# Tuning a minibinder against an SCP2 domain-containing protein

The target is an SCP2 domain-containing protein from Sulfurihydrogenibium.

Target sequence: MNQELHEIKSLIERINQEHISYLEGLNSKVLLEIHLKDGSSVFVEISKHGLKTVKPDLKKTIQNQVILSFKDLKKLIDNPSNILRFLTTGRVKVKGNIREIFEILENL

Starting binder: MDEIDKYWERLEKILEKLDNLDPNDSEELEEILDGLKPILRELIKARREAEERGDEEKAEMVQEIIFIIIIVRILMILRPPVNN

Backbone model:
Amino acid sequence: MNQELHEIKSLIERINQEHISYLEGLNSKVLLEIHLKDGSSVFVEISKHGLKTVKPDLKKTIQNQVILSFKDLKKLIDNPSNILRFLTTGRVKVKGNIREIFEILENL
Amino acid sequence: MDEIDKYWERLEKILEKLDNLDPNDSEELEEILDGLKPILRELIKARREAEERGDEEKAEMVQEIIFIIIIVRILMILRPPVNN
């Protein structure tokens, strides 16, 4: 098993066990596309029910997507202020209707 | 100082707090994330007001800040605390 894939699956399990309450405000799904250093990609669905790995064909049905490498994901988790630079330099790509993403947080 | 610049300054302060957050302090993380809610509410109102008066340039600038806040909240959901 790829070491990065193992790390991602462990992260998903921890969030589902310990932090699922943070997802209760989501009204839509977000697809996280994570590029691994071996050239493969992992697709993670984020919803109010939790995180799960999914097949790539869900890119057709989930409009709101965040695309980045696992290396950059770890950097953003450690130092979130990098998000501004990563968006402007194209290290993080976002697809979708921004009003739909806004609706995810509107119940706050 | 422009209203937009004030929102950027508030966002930058929150990002700085997240960068300096003790990874074992889950209460502070929750407090910081809760602090994003009033900023988001203000931005939603500002965007709506700009749209109502036809100020599309300001509405887009405000929407950009809202977008970054949403991304930051998603990223912080992925950040597990380290507990010992």
């Amino acid at each position: 098993m790829n070491q990065e894939l193992h790390e991602i699956k462990s992260l998903i399990e921890r969030i589902n066990q310990e932090h699922i309450s943070y997802l209760e405000g989501l009204n839509s799904k977000v697809l996280l596309e994570i590029h691994l250093k071996d050239g493969s990609s992992v697709f993670v669905e984020i919803s109010k029910h939790g995180l799960k790995t999914v097949k790539p064909d869900l890119k057709k049905t989930i409009q709101n997507q965040v695309i980045l490498s696992f290396k950059d994901l770890k950097k953003l988790i450690d130092n979130p202020s990098n998000i501004l630079r990563f968006l402007t330099t194209g290290r993080v790509k976002v697809k979708g209707n921004i009003r739909e993403i806004f609706e995810i947080l509107e119940n706050l | 100082m422009d209203e937009i610049d004030k929102y950027w300054e508030r966002l930058e302060k929150i990002l700085e707090k997240l960068d300096n957050l003790d990874p074992n302090d889950s209460e502070e993380l929750e407090e910081i994330l809760d602090g994003l809610k009033p900023i988001l509410r203000e931005l939603i109102k500002a965007r709506r007001e700009a749209e109502e008066r036809g100020d599309e340039e300001k509405a887009e600038m405000v929407q950009e800040i809202i977008f970054i806040i949403i991304i930051v909240r998603i990223l912080m959901i992925l950040r597990p605390p380290v507990n010992n």

All structures here are computer models, and all binding effects are predicted from them rather than measured.

## The faces of the binder's helices

Problem: If the L18K+L78Y mutant were made, would it be predicted to lose grip on the target?

Solution: Yes, its predicted grip loosens greatly, and the starting design remains the parent, the design each mutant is built from and compared with. Binder Leu18, in helix 1, rests on target Pro80, and binder Leu78, in helix 3, on target Ile15. Adding charge and a hydroxyl at these nonpolar contacts may be costly, but the mutant has no reliable pose to inspect.

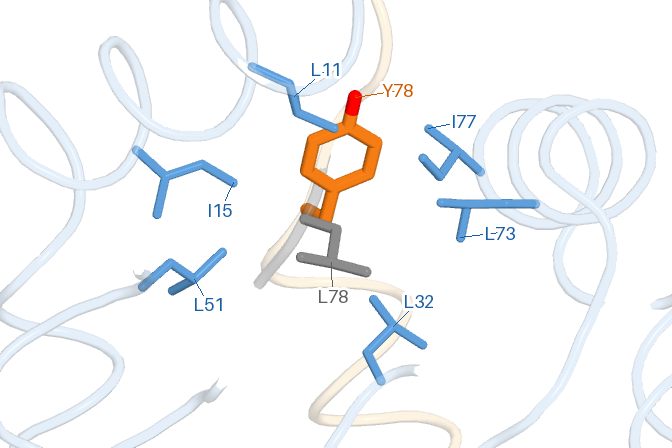
L78Y is overlaid on the parent's pose near target Ile15, Leu32 and Leu51, with the old side chain gray, the new one orange and target residues blue. Dashes in these pictures mark polar contacts in a single prediction; a bond that most other predictions lack is treated as absent in the text.

Problem: If the parent acquires R47Y+I66V, which way does predicted binding move?

Solution: Probably nowhere, so neither edit is kept. In helix 2, binder Tyr47 replaces a like-charge encounter with target Arg99 by a hydrogen bond, and touches target Phe102. In helix 3, binder Val66 newly meets target Ile98 and Phe102. These attractive-looking contacts leave the lack of improvement unexplained.

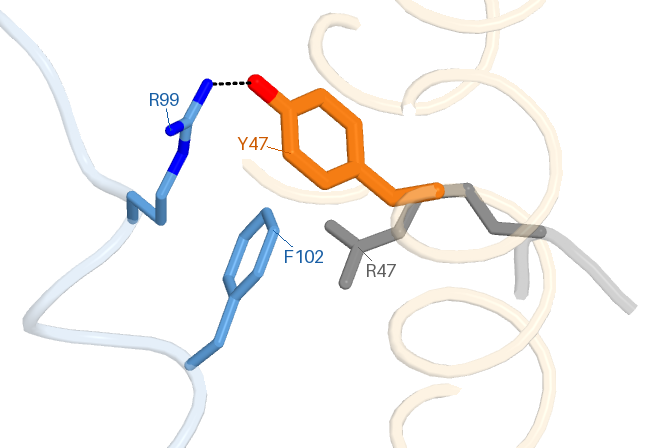
R47Y is shown beside target Arg99 and Phe102.

Problem: Is the L15M+E51K+I71F mutant predicted to outperform the parent?

Solution: No, it underperforms, and its placement becomes uncertain. Binder Leu15, in helix 1, lies against target Pro80, Ser81, Ile83 and Leu84, and binder Ile71, in helix 3, against target Ile83, Leu87 and Val94. Longer or bulkier replacements may fit poorly. Binder Glu51, in helix 2, only grazes target Arg99, which lysine could repel.

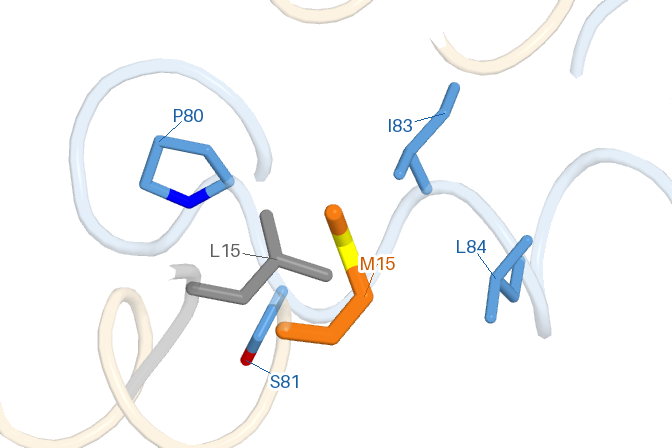
L15M is shown with target Pro80, Ser81, Ile83 and Leu84.

Problem: What is the computed binding verdict on L15M+L40I?

Solution: Unfavorable: weaker predicted binding, again without a dependable pose. Binder Leu40, in helix 2, touches target Leu105 in the parent, and isoleucine branches closer to the backbone. Both Met15 mutants fare worse, casting suspicion on that edit, though it is never tried alone.

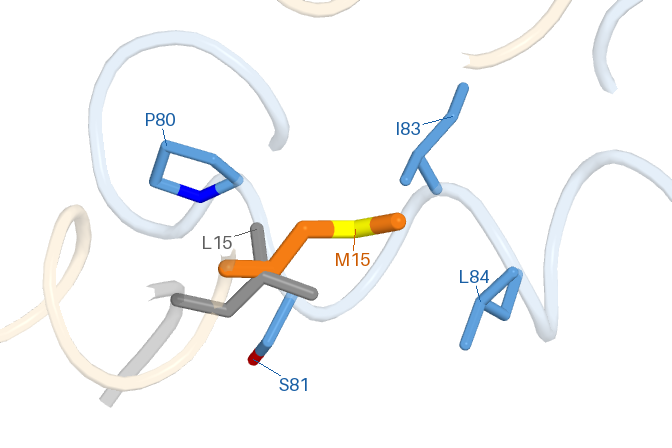
L15M appears near target Pro80, Ser81, Ile83 and Leu84.

Problem: Does the I68F mutant gain or lose predicted affinity relative to the parent?

Solution: It loses affinity in the prediction. Binder Ile68, in helix 3, sits against target Leu84 and Leu87. Phenylalanine is also hydrophobic, so its size or shape is the likelier obstacle, although the model cannot place this mutant with confidence.

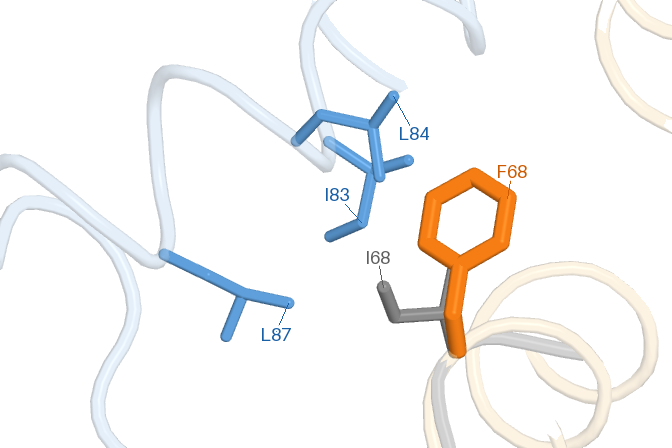
I68F is overlaid on the parent's pose beside target Ile83, Leu84 and Leu87.

## Around the end of helix 3

Problem: Does R79K+P81A render the binder less effective in the model?

Solution: No, it is predicted to bind far more effectively, and this mutant becomes the parent. Near the end of helix 3, binder Lys79 keeps arginine's contact with target Ile77 and adds a hydrogen bond to its backbone. Binder Pro81 touches target His19, whereas Ala81 settles against target Leu11, Arg14 and Ile15.

The pose shifts, bringing binder Glu30 to target Tyr22 and taking binder Trp8 and Leu15 off target Leu84. Removing proline's rigid ring may allow this reseating, but the edits' contributions cannot be separated.

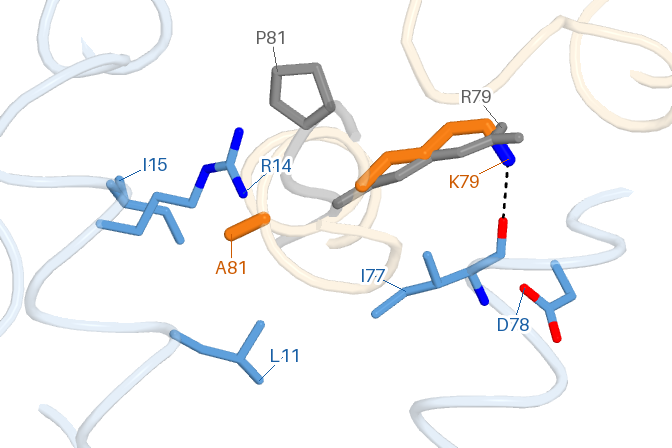
P81A and R79K are shown near target Leu11, Arg14, Ile15 and Ile77, with the old binder overlaid on the new pose.

Problem: Would the L78F mutant be expected to lose grip on the target?

Solution: No, its predicted grip tightens greatly, and it becomes the parent. Binder Leu78 touches target Ile15, Leu73 and Ile77. Phenylalanine gives up Leu73 but reaches target Leu32 and Leu51 in the strands, probably filling this hydrophobic pocket more completely. Binder Arg73 also gains a hydrogen bond to the backbone of target Tyr22.

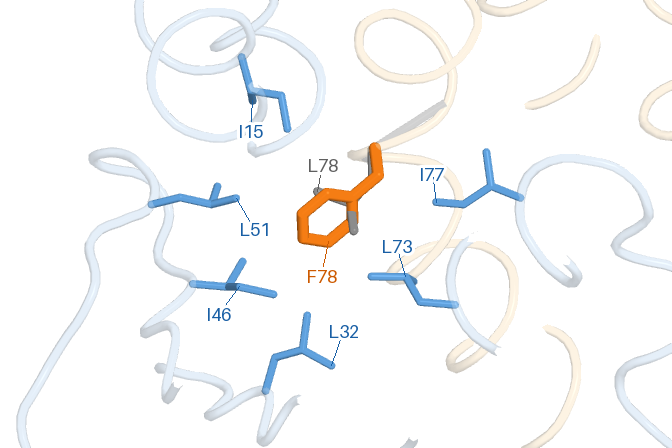
L78F is shown among target Ile15, Leu32, Leu51, Leu73 and Ile77.

Problem: If the parent acquires Q63F+I71L+K79M, which way does predicted binding move?

Solution: Sharply downward, most likely. Along helix 3, binder Phe63 touches target Ile98 but forfeits glutamine's hydrogen bond to target Arg99. Binder Met79 still meets target Ile77 but cannot make lysine's hydrogen bond. Binder Leu71 keeps isoleucine's partners and adds target Val66. The extra nonpolar contact apparently fails to repay the lost bonds or altered fit.

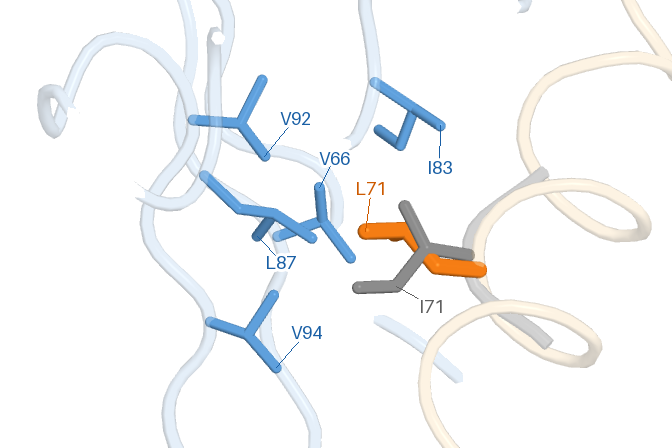
I71L is shown with target Val66, Ile83, Leu87 and Val94.

Problem: Is the D19E+F78A+A81G mutant predicted to outperform the parent?

Solution: No, it falls far short, in a shifted pose. In helix 1, binder Asp19 hydrogen-bonds to target Ser81 and its backbone, whereas the longer glutamate only brushes it. Binder Ala78 loses target Ile15, Leu32 and Leu51, and Gly81 makes no lasting contact. The emptied pocket plausibly matters, though all three edits remove interactions.

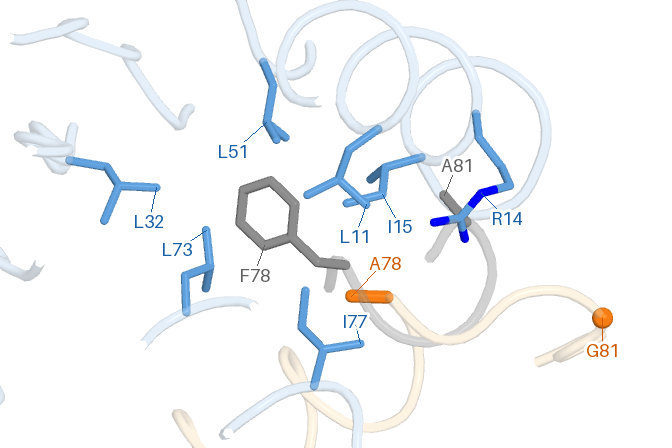
F78A and A81G are shown near target Arg14, Ile15, Leu32 and Leu51.

## Along helix 3 and beside target Tyr22

Problem: What is the computed binding verdict on R47K+I70Y+I77L?

Solution: Indifferent: no real predicted change, so the parent stays. Binder Lys47 no longer crowds target Arg99. Binder Tyr70 exchanges target Ile98, Arg99 and Phe102 for a patch including Val66, Val94 and Leu105. Binder Leu77 swaps target Ile15 for Tyr22, which loses its contacts with binder Leu29, Leu33 and Arg73. Gains and losses may cancel.

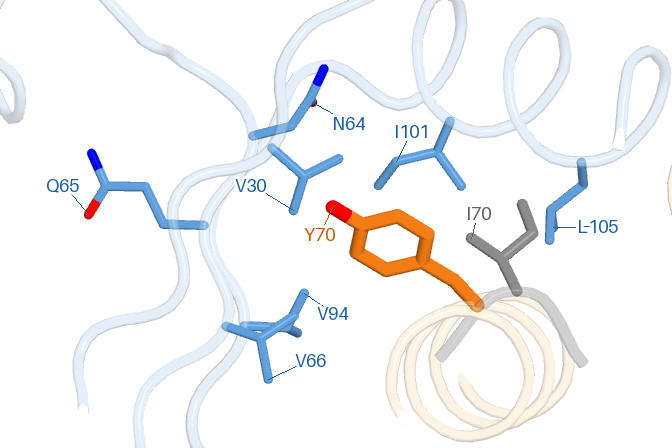
I70Y is shown with target Val66, Val94, Ile101 and Leu105.

Problem: Does the I74L mutant gain or lose predicted affinity relative to the parent?

Solution: Neither; predicted affinity is about conserved, and the edit is set aside. In helix 3, binder Leu74 retains target Val30 and trades target Ile98 for Ile46. This hydrophobic site appears to accept either isomer.

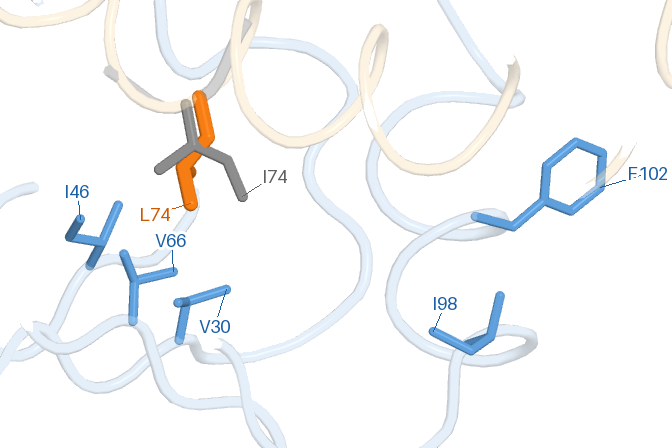
I74L is shown among target Val30, Ile46 and Ile98.

Problem: Does I70G+I77L render the binder less effective in the model?

Solution: Yes, it is predicted to be far less effective. Binder Gly70 gives up target Ile98 and Arg99 and scarcely reaches Phe102, while binder Leu77 again moves toward target Tyr22. Since Leu77 appeared in a neutral mutant, glycine is the stronger suspect: it removes hydrophobic bulk and tends to destabilize helices.

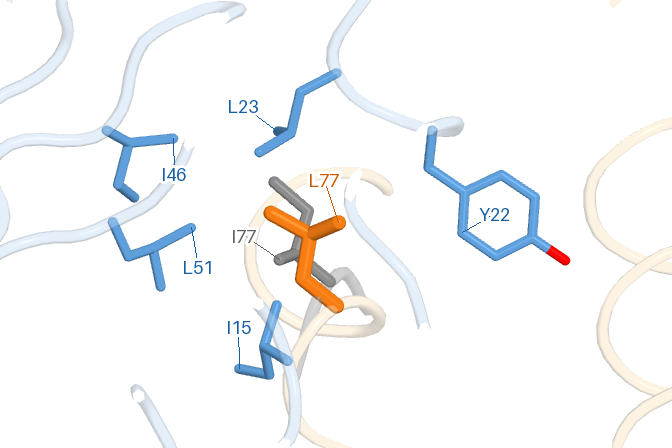
I77L is shown beside target Ile15, Tyr22 and Leu23.

Problem: Would the E64D+I68S+I77R mutant be expected to lose grip on the target?

Solution: Yes, its predicted grip loosens greatly. Binder Arg77 meets target Tyr22 but abandons target Ile15 and Leu23, nonpolar neighbors that probably suit a charge poorly. Binder Ser68 still touches target Ile83, with a smaller, polar side chain. Binder Asp64 only skims target Leu87, where glutamate had no stable contact.

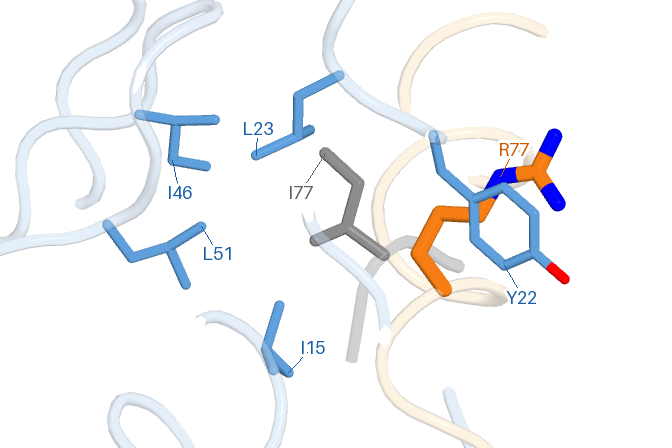
I77R is shown near target Ile15, Tyr22 and Leu23.

Problem: If the parent acquires L29I+F78Y+V82P, which way does predicted binding move?

Solution: Steeply downward, most likely, with no trustworthy pose. In the parent, binder Leu29 of helix 2 leans on target Tyr22, and binder Val82 on target Leu11 and Ile77. Proline could disrupt the end of helix 3, and Tyr78 could bury a hydroxyl in the hydrophobic pocket. Both Tyr78 mutants do badly, but each carries other edits.

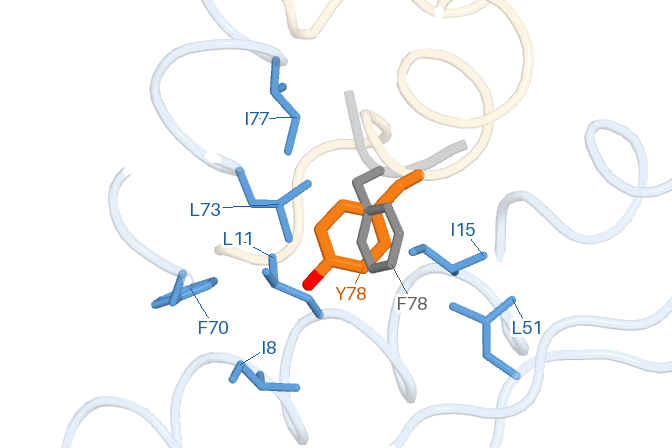
F78Y is overlaid on the parent's pose among target Ile15, Leu51, Leu73 and Ile77.

## Target loops and the interface rim

Problem: Is the I44R+R47Y+I74L mutant predicted to outperform the parent?

Solution: Yes, it outperforms and becomes the parent. In helix 2, binder Ile44 touches target Glu103, whereas Arg44 hydrogen-bonds to the backbone of target Arg99 and Phe102 and lies against Ile104. Binder Tyr47 removes a like-charge pairing but has no firm contact. Binder Leu74 meets target Val30, Ile46, Ile101 and Phe102.

Earlier mutants carrying R47Y or I74L were neutral, which points toward arginine securing the target loop. The combination could still be necessary.

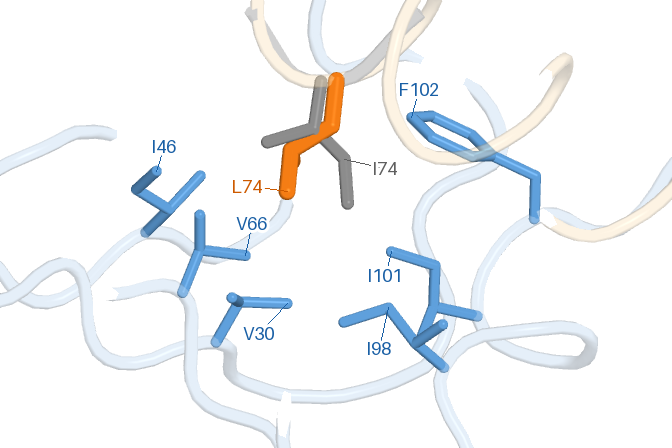
I74L is shown with target Val30, Ile46, Ile101 and Phe102.

Problem: What is the computed binding verdict on L15G+I71L?

Solution: Unfavorable: much weaker predicted binding. Binder Gly15 loses target Pro80 and hardly reaches Ser81. Binder Leu71 keeps target Ile83 but exchanges Val94 and Ile98 for Val66 and Leu87. Glycine may weaken helix 1, yet both Leu71 mutants fare badly, so either edit could be responsible.

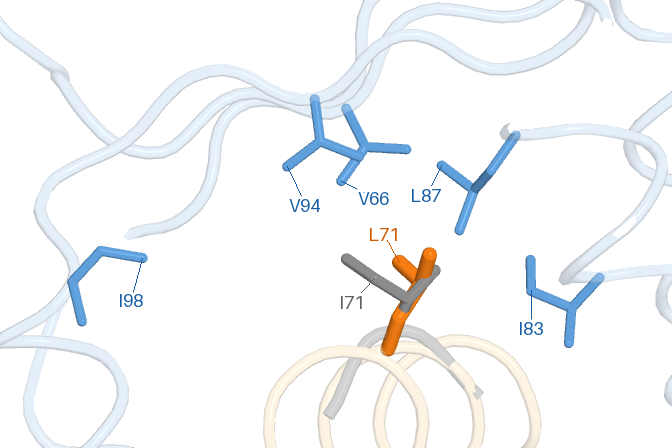
I71L is shown among target Val66, Ile83, Leu87, Val94 and Ile98.

Problem: Does the D19Y+K37F+K79V mutant gain or lose predicted affinity relative to the parent?

Solution: It loses affinity in the prediction. Binder Tyr19 touches target Asn79 but drops the hydrogen bonds to Ser81, and binder Val79 drops the one to target Ile77. In helix 2, binder Phe37 leaves target Ile104 for Phe102, Leu105 and Leu108. Once more, added hydrophobic contact seems a poor substitute for well-placed hydrogen bonds.

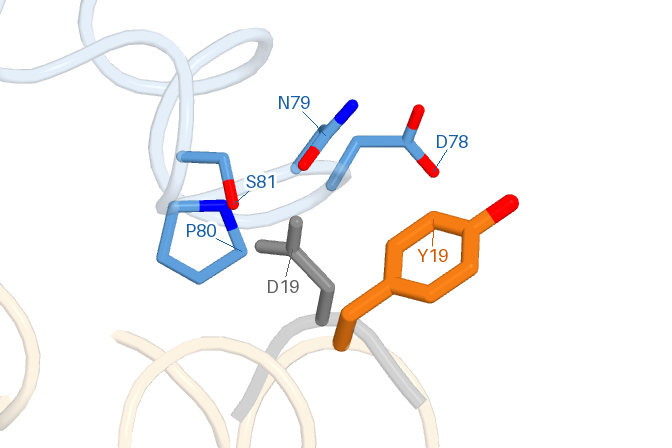
D19Y is shown beside target Asn79, Pro80 and Ser81.

Problem: Does I66V+P80V render the binder less effective in the model?

Solution: Yes, it is predicted to be less effective. Binder Val80 retains target His19 but loses proline's contact with Tyr22. Binder Val66 moves from target Arg99 to Ile101, Phe102 and Leu105. The pose shifts, and binder Arg44 loses its bond to the backbone of target Arg99. With I66V tolerated earlier, proline's shape may be what is missed.

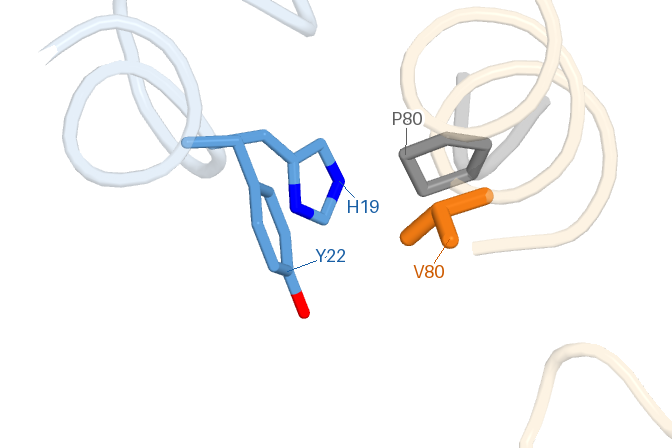
P80V is shown with target His19 and Tyr22.

Problem: Would the N84S mutant be expected to lose grip on the target?

Solution: No, its predicted grip stays about the same, and the parent is retained. Binder Asn84, in the terminal loop, hydrogen-bonds through its backbone to target Arg14, while serine has no persistent contact. That peripheral bond apparently contributes little.

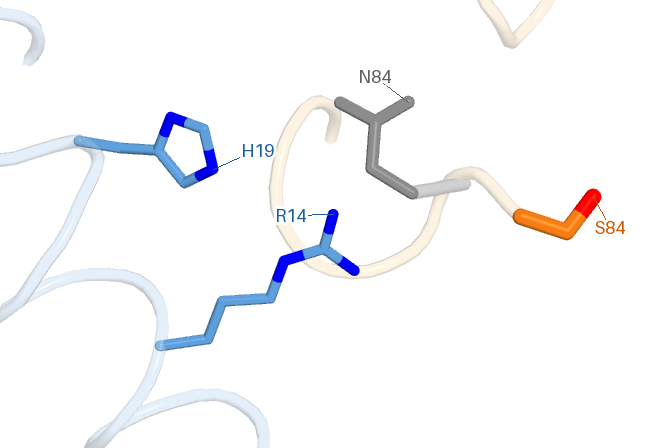
N84S is shown near target Arg14 and His19.

## The whole interface

The best design carries I44R+R47Y+I74L+L78F+R79K+P81A. It is predicted to bind far better than the start, with a confidently modelled interface.

Final sequence: MDEIDKYWERLEKILEKLDNLDPNDSEELEEILDGLKPILRELRKAYREAEERGDEEKAEMVQEIIFIIIIVRLLMIFKPAVNN

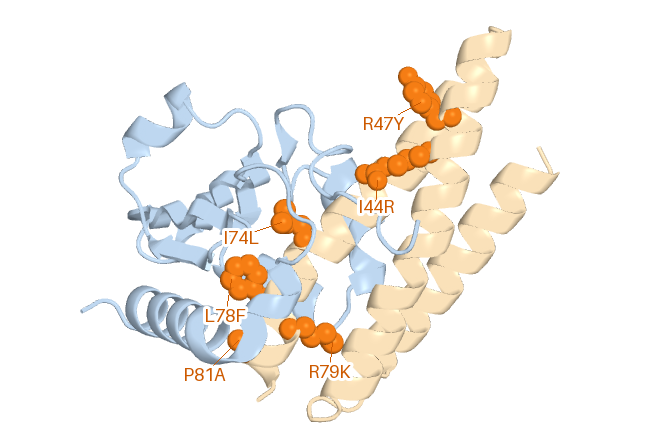
The whole final complex shows the target in pale blue, the binder in pale orange and the side chains that differ from the start as orange spheres.

The predictions favor a hydrophobic helix 3, led by binder Phe78 in the pocket of target Ile15, Leu32, Leu51 and Ile77. Binder positions 70, 74 and 77 suit substantial hydrophobic side chains, while isoleucine remains the safest choice at 68 and 71. Lys79 with Ala81, following Pro80, is the favored helix end.

Around this core, they favor binder Leu15 against target Pro80, and hydrogen bonds from binder Asp19 to target Ser81, binder Lys79 to the backbone of target Ile77, and binder Arg44 to the backbone of target Arg99 and Phe102.

They disfavor phenylalanine at binder position 68 and, on evidence from combined edits, glycine at contact positions, arginine at 77, tyrosine or alanine at 78, and trading those hydrogen bonds for more hydrophobic surface.